Nanobody substitutions at the surface of TusA

The target is the sulfurtransferase TusA: MSEAAKVPSVQLNTRGLRCPEPVMMLHQAIRKAKAGDIVEVLATDPSTSWDIPKFCMHLGHELLLKEESLDENSNTEYRYLVQKG

The starting nanobody, numbered sequentially rather than by an antibody scheme: QVQLVESGGGLVQPGGSLRLSCAASGSIKEIFLMGWYRQAPGKQRELVAHISKFGSIEYADSVKGRFTISRDNAKNTVYLQMNSLKPEDTAVYYCNEQGIDEDYDEVDPSSFYNSWGQGTQVTVSS

Predicted structure:
């Protein structure tokens, strides 16, 4: 039962976008979301690893997940799950 | 619209210092990033430094330890303190501001703004 509640309602594909676009898209998606909704963010810009956690902390949202992985060209990809507070 | 005006450029000897300022004016908007770019003749515009709404700072490797970015939110102003200047720092320095209009509810890059100043010349020569 522990994992069923973490299904995102919105996915934002921000791969290839640079600071500050990923966090701006997250900001807009969170404004449209209802409390408890989960927004998934996919990113390649390393600035998201600092900005998205701070976005969550400063605006009262919960960062449920922060993952890093490598693509087929050894470039870092990031995945975030943000739950609206 | 946000208008950006740079100041503080000029001619300086190697090893010298300059302080650039960029004042934002116009409609109140939410600003997510303030920064400085530079462009030397025949080269592409490159990032020098930027500071995010959340306080994260990035510097180009070539200026790290010599340049310091800061901001004064009450004045909507970003600064670049440039120390230990070298001839390779010669360029036009552009202020950049990026953000979103608070009145837009769409998750769409067309609601984002990306404003540039007209640039200020920095020349480092003996």
């Amino acid at each position: 039962m522990s994992e069923a509640a973490k299904v995102p309602s919105v996915q934002l594909n921000t791969r290839g976008l640079r600071c500050p676009e990923p966090v701006m898209m997250l900001h807009q998606a969170i404004r449209k979301a209802k409390a408890g909704d989960i927004v998934e963010v996919l990113a390649t810009d390393p600035s998201t690893s600092w900005d998205i956690p701070k976005f969550c902390m400063h605006l009262g949202h919960e960062l449920l997940l922060k993952e890093e992985s490598l693509d087929e060209n050894s470039n870092t990809e990031y995945r975030y799950l943000v739950q609206k507070g | 619209q946000v208008q950006l005006v740079e100041s503080g450029g000029g001619l300086v000897q190697p090893g010298g210092s300059l302080r650039l300022s960029c004042a934002a004016s116009g409609s109140i908007k939410e600003i997510f990033l303030m920064g400085w770019y530079r462009q030397a003749p025949g080269k592409q515009r490159e990032l020098v430094a930027h500071i995010s709404k959340f306080g994260s700072i990035e510097y180009a490797d070539s200026v790290k330890g010599r340049f310091t970015i800061s901001r004064d939110n009450a004045k909507n102003t970003v600064y670049l303190q440039m120390n230990s200047l070298k001839p390779e720092d010669t360029a036009v320095y552009y202020c950049n501001e990026q953000g979103i209009d608070e009145d837009y509810d769409e998750v769409d890059p067309s609601s984002f703004y990306n404003s540039w100043g007209q640039g200020t010349q920095v020349t480092v020569s003996s």

Every structure and outcome here is a computed view of the interface, and none is a laboratory measurement.

1. Suppose we can afford only designs that improve predicted binding. Does I100V+Y104D+E106D, in the binder's CDR3, qualify? Result: it qualifies; predicted binding goes up. The smaller V100 still rests against target Q28 and also meets target M24. D104 and D106 preserve backbone hydrogen bonds, which need no particular side chain. Target R31 loses its salt bridge to binder D105 but gains a backbone hydrogen bond with binder D101. Credit cannot be divided, and all three substitutions carry forward in the incumbent, our best design so far.

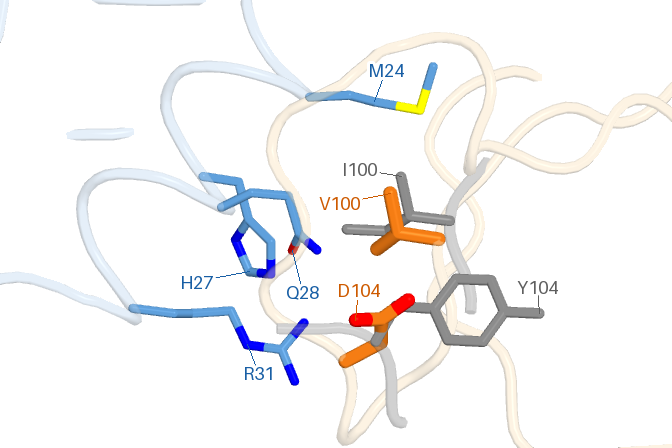
I100V and Y104D with target M24, H27, Q28 and R31, showing old side chains in gray, new ones in orange and target residues in blue. Only one of the repeated predictions is pictured each time, with dashes for its possible hydrogen bonds; some don't hold up in repeat predictions, and the text doesn't count them.

2. After E30F+F32Y in CDR1, does the binder hold the target more or less avidly? Result: more avidly, by prediction. E30 only grazes target H27, whereas F30 lays a ring against it. Y32 retains the nonpolar contacts with target P20, V23 and M24, reaches target C19 and hydrogen-bonds to target D51. Tyrosine plausibly suits a greasy patch with a carboxylate at its edge. Both substitutions join the incumbent.

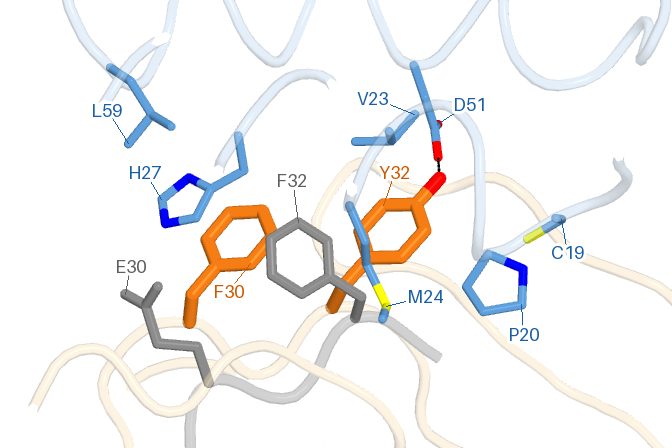
F32Y and E30F with target C19, P20, V23, M24, H27 and D51.

3. Does Y32K+F54V+F112V weaken or strengthen the association? Result: it greatly weakens the predicted association. The incumbent sets Y32 against target P20, V23 and M24, F54 against target K54, F55 and H58, and F112 against target M24, M25 and Q28. The new design cannot be placed reliably, so we can only infer that losing these rings removes too much contact surface. The incumbent stays.

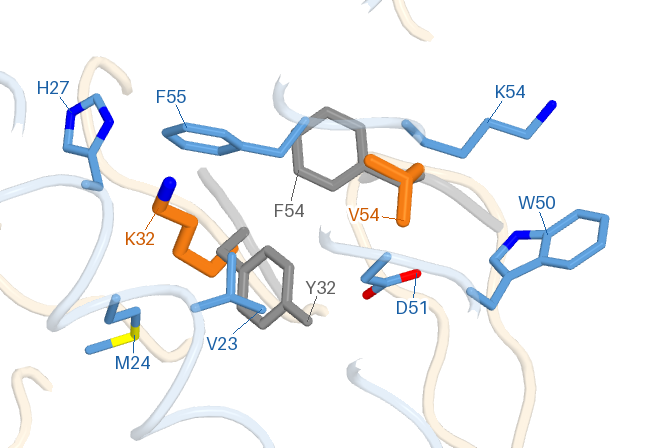
F54V and Y32K, laid onto the earlier design's pose, with target V23, M24, D51, K54 and F55.

4. A quick check on S52T in CDR2: gain, loss or wash? Result: a predicted gain. Threonine keeps serine's hydrogen bond to target D51 and also nestles against that residue. Its extra methyl group probably improves the fit without sacrificing the hydroxyl. This substitution stands alone, so it earns the credit and enters the incumbent.

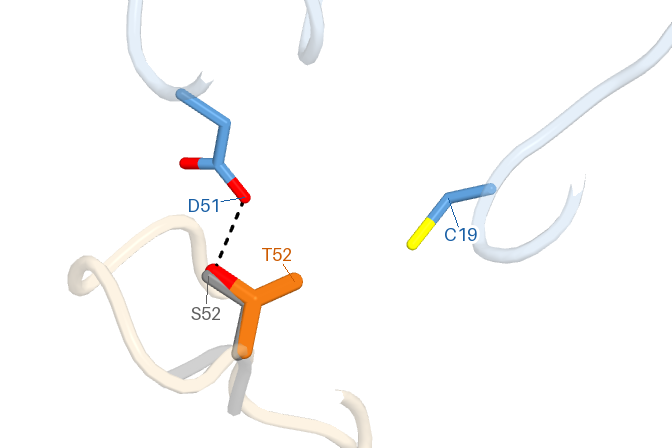
S52T with target C19 and D51.

5. Would F54Y+S111T outcompete the incumbent for the target? Result: no, it is predicted to lose. Y54 reproduces the contacts of F54, so its hydroxyl adds nothing visible. T111 gives up serine's hydrogen bond to target Q28 and merely brushes target R31. Binder F30, L33 and V100 also lose touch with target F55, C19 and Q28, respectively. Either substitution could be responsible, and neither is kept.

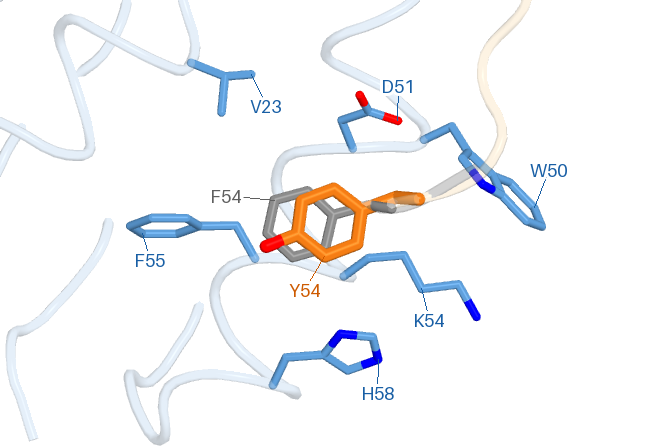
F54Y with target W50, D51, K54, F55 and H58.

6. If only improvements make the budget, does Y32L+F54Y+S111G qualify? Result: it does not; predicted binding falls sharply. L32 still covers target P20, V23 and M24 but has no hydroxyl for target D51. Y54 keeps the old ring's contacts and adds target V23, while G111 forfeits the hydrogen bond to target Q28. The bond from binder E102 to target H27 also goes. These polar losses may explain the decline.

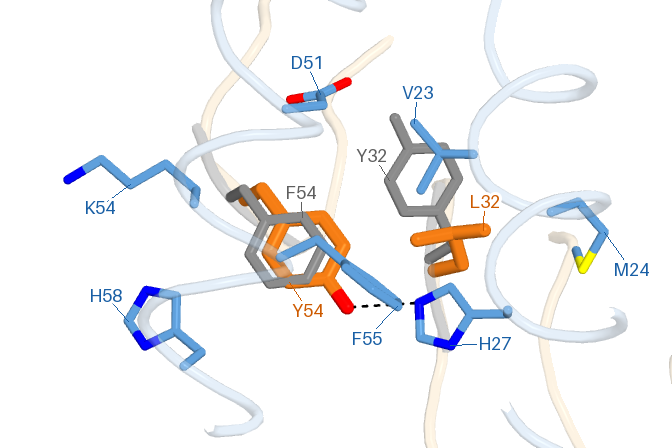
F54Y and Y32L with target V23, M24, D51, K54, F55 and H58.

7. After F54P+V100I, is the target bound more or less avidly? Result: far less avidly, in the prediction. Proline lacks both an aromatic ring and a backbone NH. Position 54 loses its backbone hydrogen bond to target W50 and its seat among target D51, K54, F55 and H58. The binder adopts a different pose, with I100 meeting target L59 instead of target H27 and Q28, so we learn little about isoleucine itself.

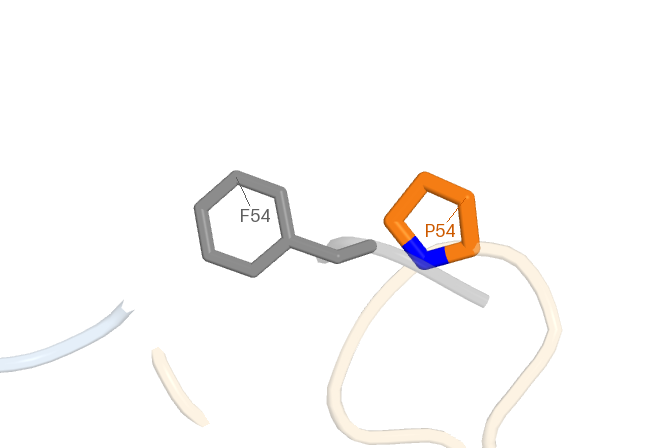
F54P, with the old binder laid onto the new pose and no target residue near enough to draw.

8. What about D103Y+D104P: gain, loss or wash? Result: a predicted loss. Position 103 has no stable target contact before or after, and P104 loses only a faint touch on target R31. These local contacts do not explain the outcome. Removing charges and introducing proline might act through the loop: nearby V100 leaves target Q28, and farther away binder F30 leaves target F55.

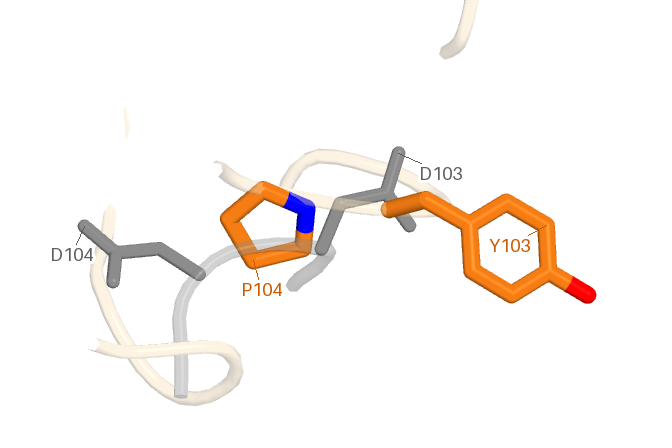
D103Y and D104P, with no target residue near enough to draw.

9. Would F30Y+G55L+F112Y beat the incumbent to the target? Result: no, it is expected to lose by a wide margin. Y30 holds target H27 but not target F55, and Y112 holds target M24 but not target M25 or Q28. L55 adds bulk yet only skims target W50. The new hydroxyls may fit poorly where plain rings sit, though replacing glycine could also strain CDR2.

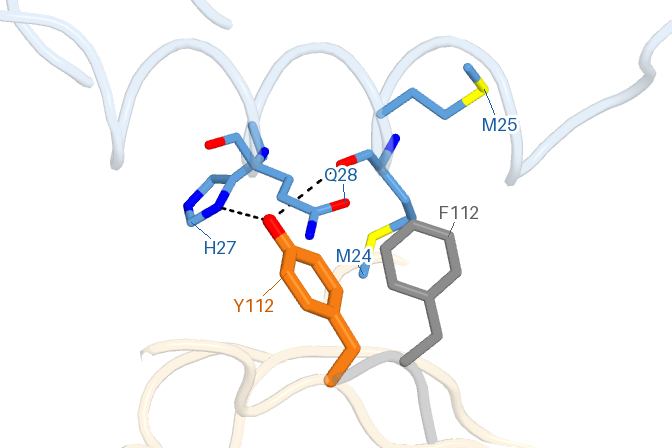
F112Y with target M24, M25, H27 and Q28.

10. Does D103I+F112Y earn a place on a budget reserved for tighter binders? Result: it does not; modelled binding goes down. I103, like the aspartate, finds no lasting partner. Y112 again retains target M24 while losing target M25 and Q28, and new hydrogen bonds from binder D106 and S111 to target R31 apparently cannot compensate. The repeated pattern suggests that this methionine-rich patch prefers phenylalanine, although F112Y is not isolated.

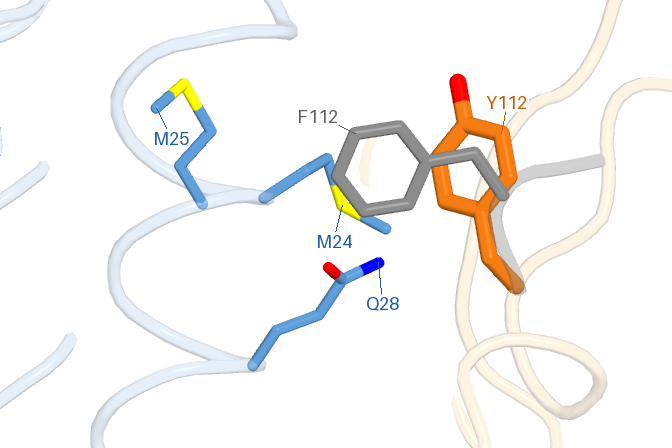
F112Y with target M24, M25 and Q28.

11. With Y32F+V107P+S111G, does the binder engage more or less avidly? Result: less avidly, as computed. F32 keeps the ring contacts of tyrosine but cannot hydrogen-bond to target D51. P107 only grazes target K32, where valine sits snugly, and G111 drops the hydrogen bond to target Q28. A useful hydroxyl at binder position 32 fits this outcome, but each substitution gives something up.

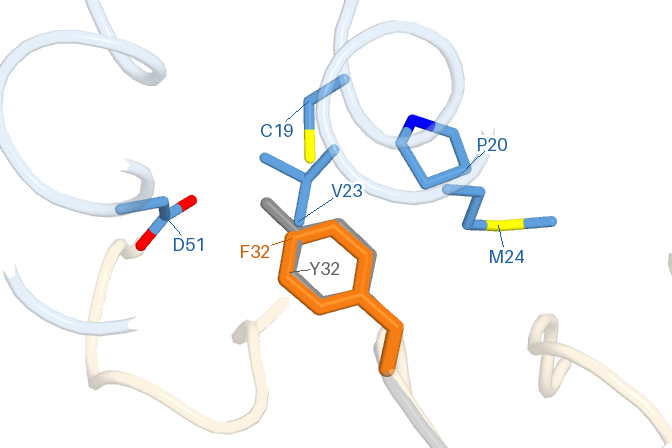
Y32F with target C19, P20, V23, M24 and D51.

12. Does Y32F+F54I+G55A weaken or strengthen the association? Result: the modelled association is much weaker. No dependable arrangement emerges, leaving no new contacts to read. In the incumbent, all three positions lie near target D51. Removing the Y32 hydroxyl, swapping the flat F54 ring for a branched chain and adding a methyl at position 55 may together spoil the fit there.

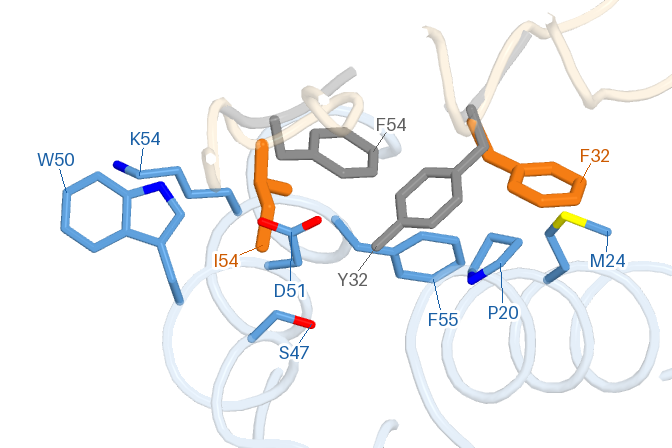
Y32F and F54I, laid onto the earlier design's pose, with target P20, M24, W50, D51, K54 and F55.

13. Your call on T52A+S56P+D106S: gain, loss or wash? Result: a large predicted loss. Binder T52 and S56 both hydrogen-bond to target D51, and neither replacement has a hydroxyl. A52 makes no firm contact, P56 leans on target W50, and binder F54 loses its backbone bond to that tryptophan. S106 gains a backbone bond to target Q28, but the disruption around target D51 probably outweighs it.

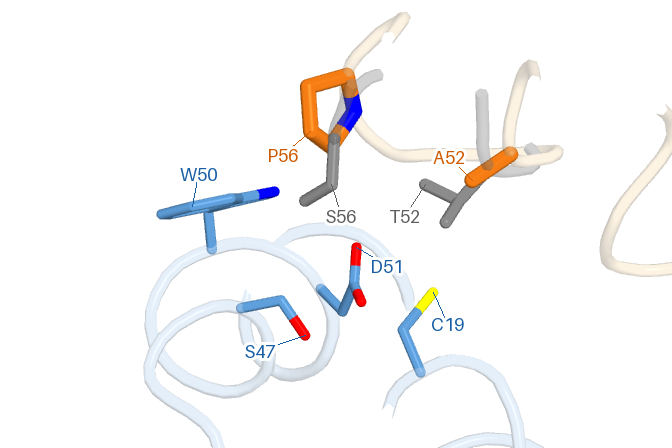
S56P and T52A with target C19, S47, W50 and D51.

14. Would E102D outcompete the incumbent? Result: plausibly not; the predictions look evenly matched. The shorter acid retains the hydrogen bond to target H27 and the backbone bond to target R31, adding close contact with the former and a salt bridge with the latter. Meanwhile binder V100 slips from target Q28. Gains and losses may cancel, and the incumbent stays.

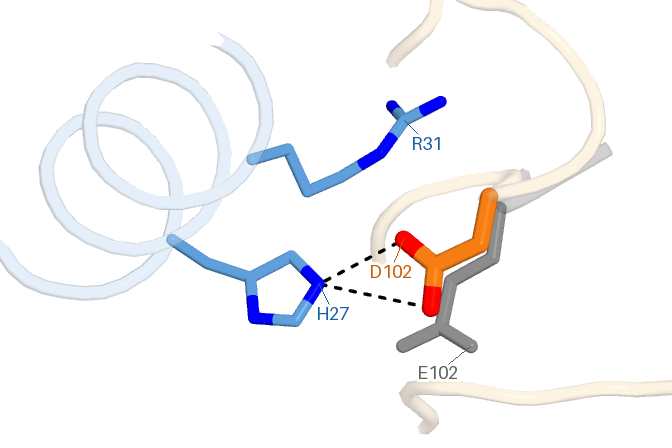
E102D with target H27 and R31.

15. We are still paying only for improvements, so does T52L qualify? Result: it does not; predicted binding drops steeply. Leucine meets target C19 but abandons the hydrogen bond and close fit with target D51. Binder Y32 loses its hold on that aspartate too. With threonine predicted to beat both serine and leucine, position 52 appears to need a hydroxyl and only modest bulk.

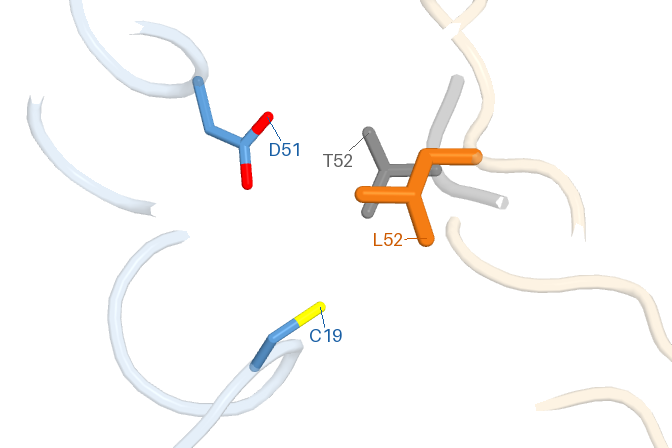
T52L with target C19 and D51.

16. After F30Y+G55N+D108N, is binding more or less avid? Result: much less avid, according to the prediction. Y30 again keeps target H27 and loses target F55. N55 has no consistent partner, and N108, like the aspartate before it, hardly reaches target Q28. Binder Y32 switches its hydrogen bond from target D51 to target H27. That shift may be costly, but we cannot assign it to one substitution.

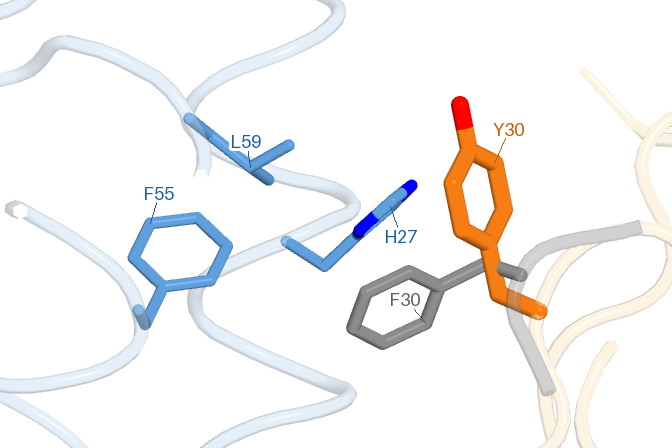
F30Y with target H27, F55 and L59.

17. Does K53F strengthen or weaken the association? Result: it weakens the computed association greatly. Lysine makes no sustained contact here, whereas phenylalanine settles against target H58. Yet binder F30 parts from target F55, binder L33 from target C19 and binder V100 from target Q28. In this background, accommodating the new ring may disturb more than it adds.

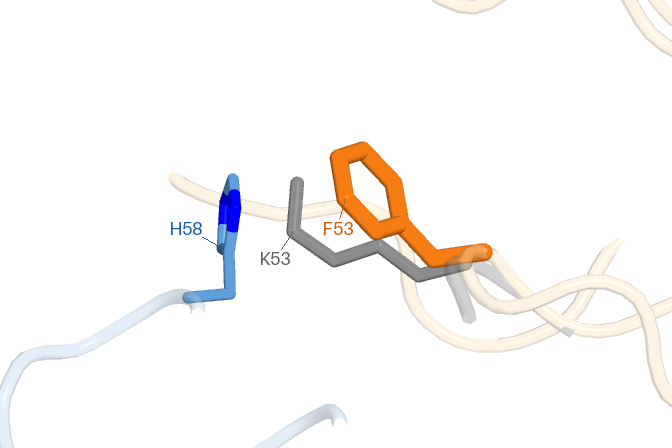
K53F with target H58.

18. And K53F+E102D+S111G: gain, loss or wash? Result: a predicted gain, and all three enter the incumbent. F53 meets target H58, D102 hydrogen-bonds to and rests against target H27, and G111 releases target Q28. Binder F30 moves from target F55 to target H58 and L59, while binder Q98 shifts from target P20 to target M24. Recall that K53F alone is predicted to be very harmful, E102D alone is neutral, and S111G appears in losing designs. Perhaps a more flexible CDR3 lets the binder settle around the new ring, but the benefit can be credited only to the combination.

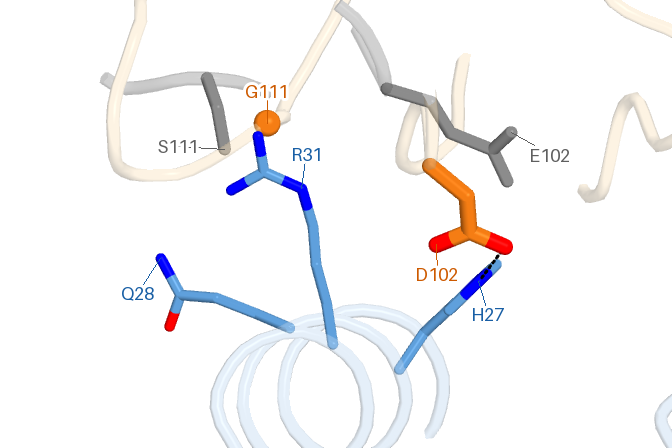
E102D and S111G with target H27, Q28 and R31.

19. Would G99H+D101I+D106G outcompete the incumbent? Result: probably not; predicted binding is about equal. H99, like glycine, only brushes target M24, and position 106 stays disengaged. I101 keeps the backbone hydrogen bond to target R31, suggesting that the side chain matters little there. Binder F112 gains target M25, while other contacts lapse, including binder F30 with target L59. The incumbent stays.

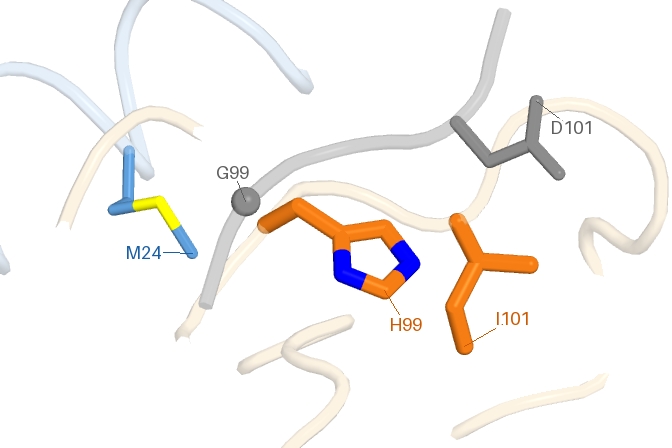
D101I and G99H with target M24.

The best overall is design 18, which has a confidently modelled interface and is predicted to bind far better than the starting nanobody. It carries E30F+F32Y+S52T+K53F+I100V+E102D+Y104D+E106D+S111G.

Its sequence is: QVQLVESGGGLVQPGGSLRLSCAASGSIKFIYLMGWYRQAPGKQRELVAHITFFGSIEYADSVKGRFTISRDNAKNTVYLQMNSLKPEDTAVYYCNEQGVDDDDDDVDPSGFYNSWGQGTQVTVSS

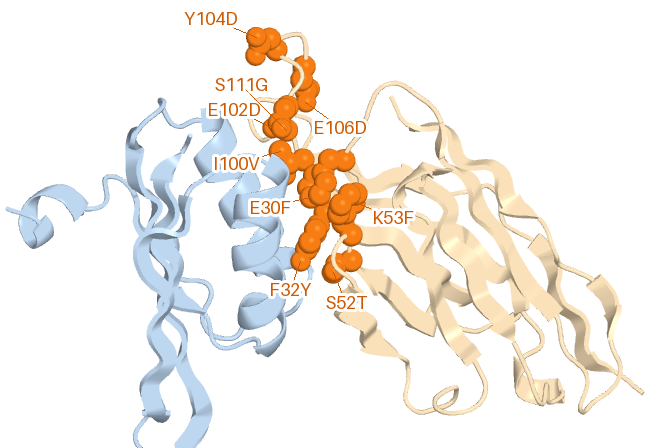
The whole final complex, with the target in pale blue, the binder in pale orange and side chains that differ from the start as orange spheres.

So what does TusA want from a binder? The predictions favor hydroxyl groups around target D51, supplied by binder Y32, T52 and S56. The evidence is cleanest for threonine at position 52, while the ring of Y32 also covers target P20 and V23.

They also favor phenylalanine at binder position 30, against target H27, H58 and L59; at position 54, against target K54, F55 and H58, with a backbone bond to target W50; and at position 112, against target M24 and Q28. These preferences are inferred from combined substitutions. In CDR3, compact V100 fits among target M24, H27 and Q28, an acid at position 102 hydrogen-bonds to target H27, and binder positions 101 and 109 hold target R31 through backbone bonds.

The predictions argue against removing the hydroxyls around target D51, placing leucine at binder position 52, or putting proline into the contacting part of CDR2. Designs that replace binder G55, or exchange binder F30, F54 or F112 for tyrosine, all fare worse, as do those with a nonaromatic residue at position 32 or 54. Binder F53 is favored in the company of D102 and G111, and is best avoided as a lone substitution.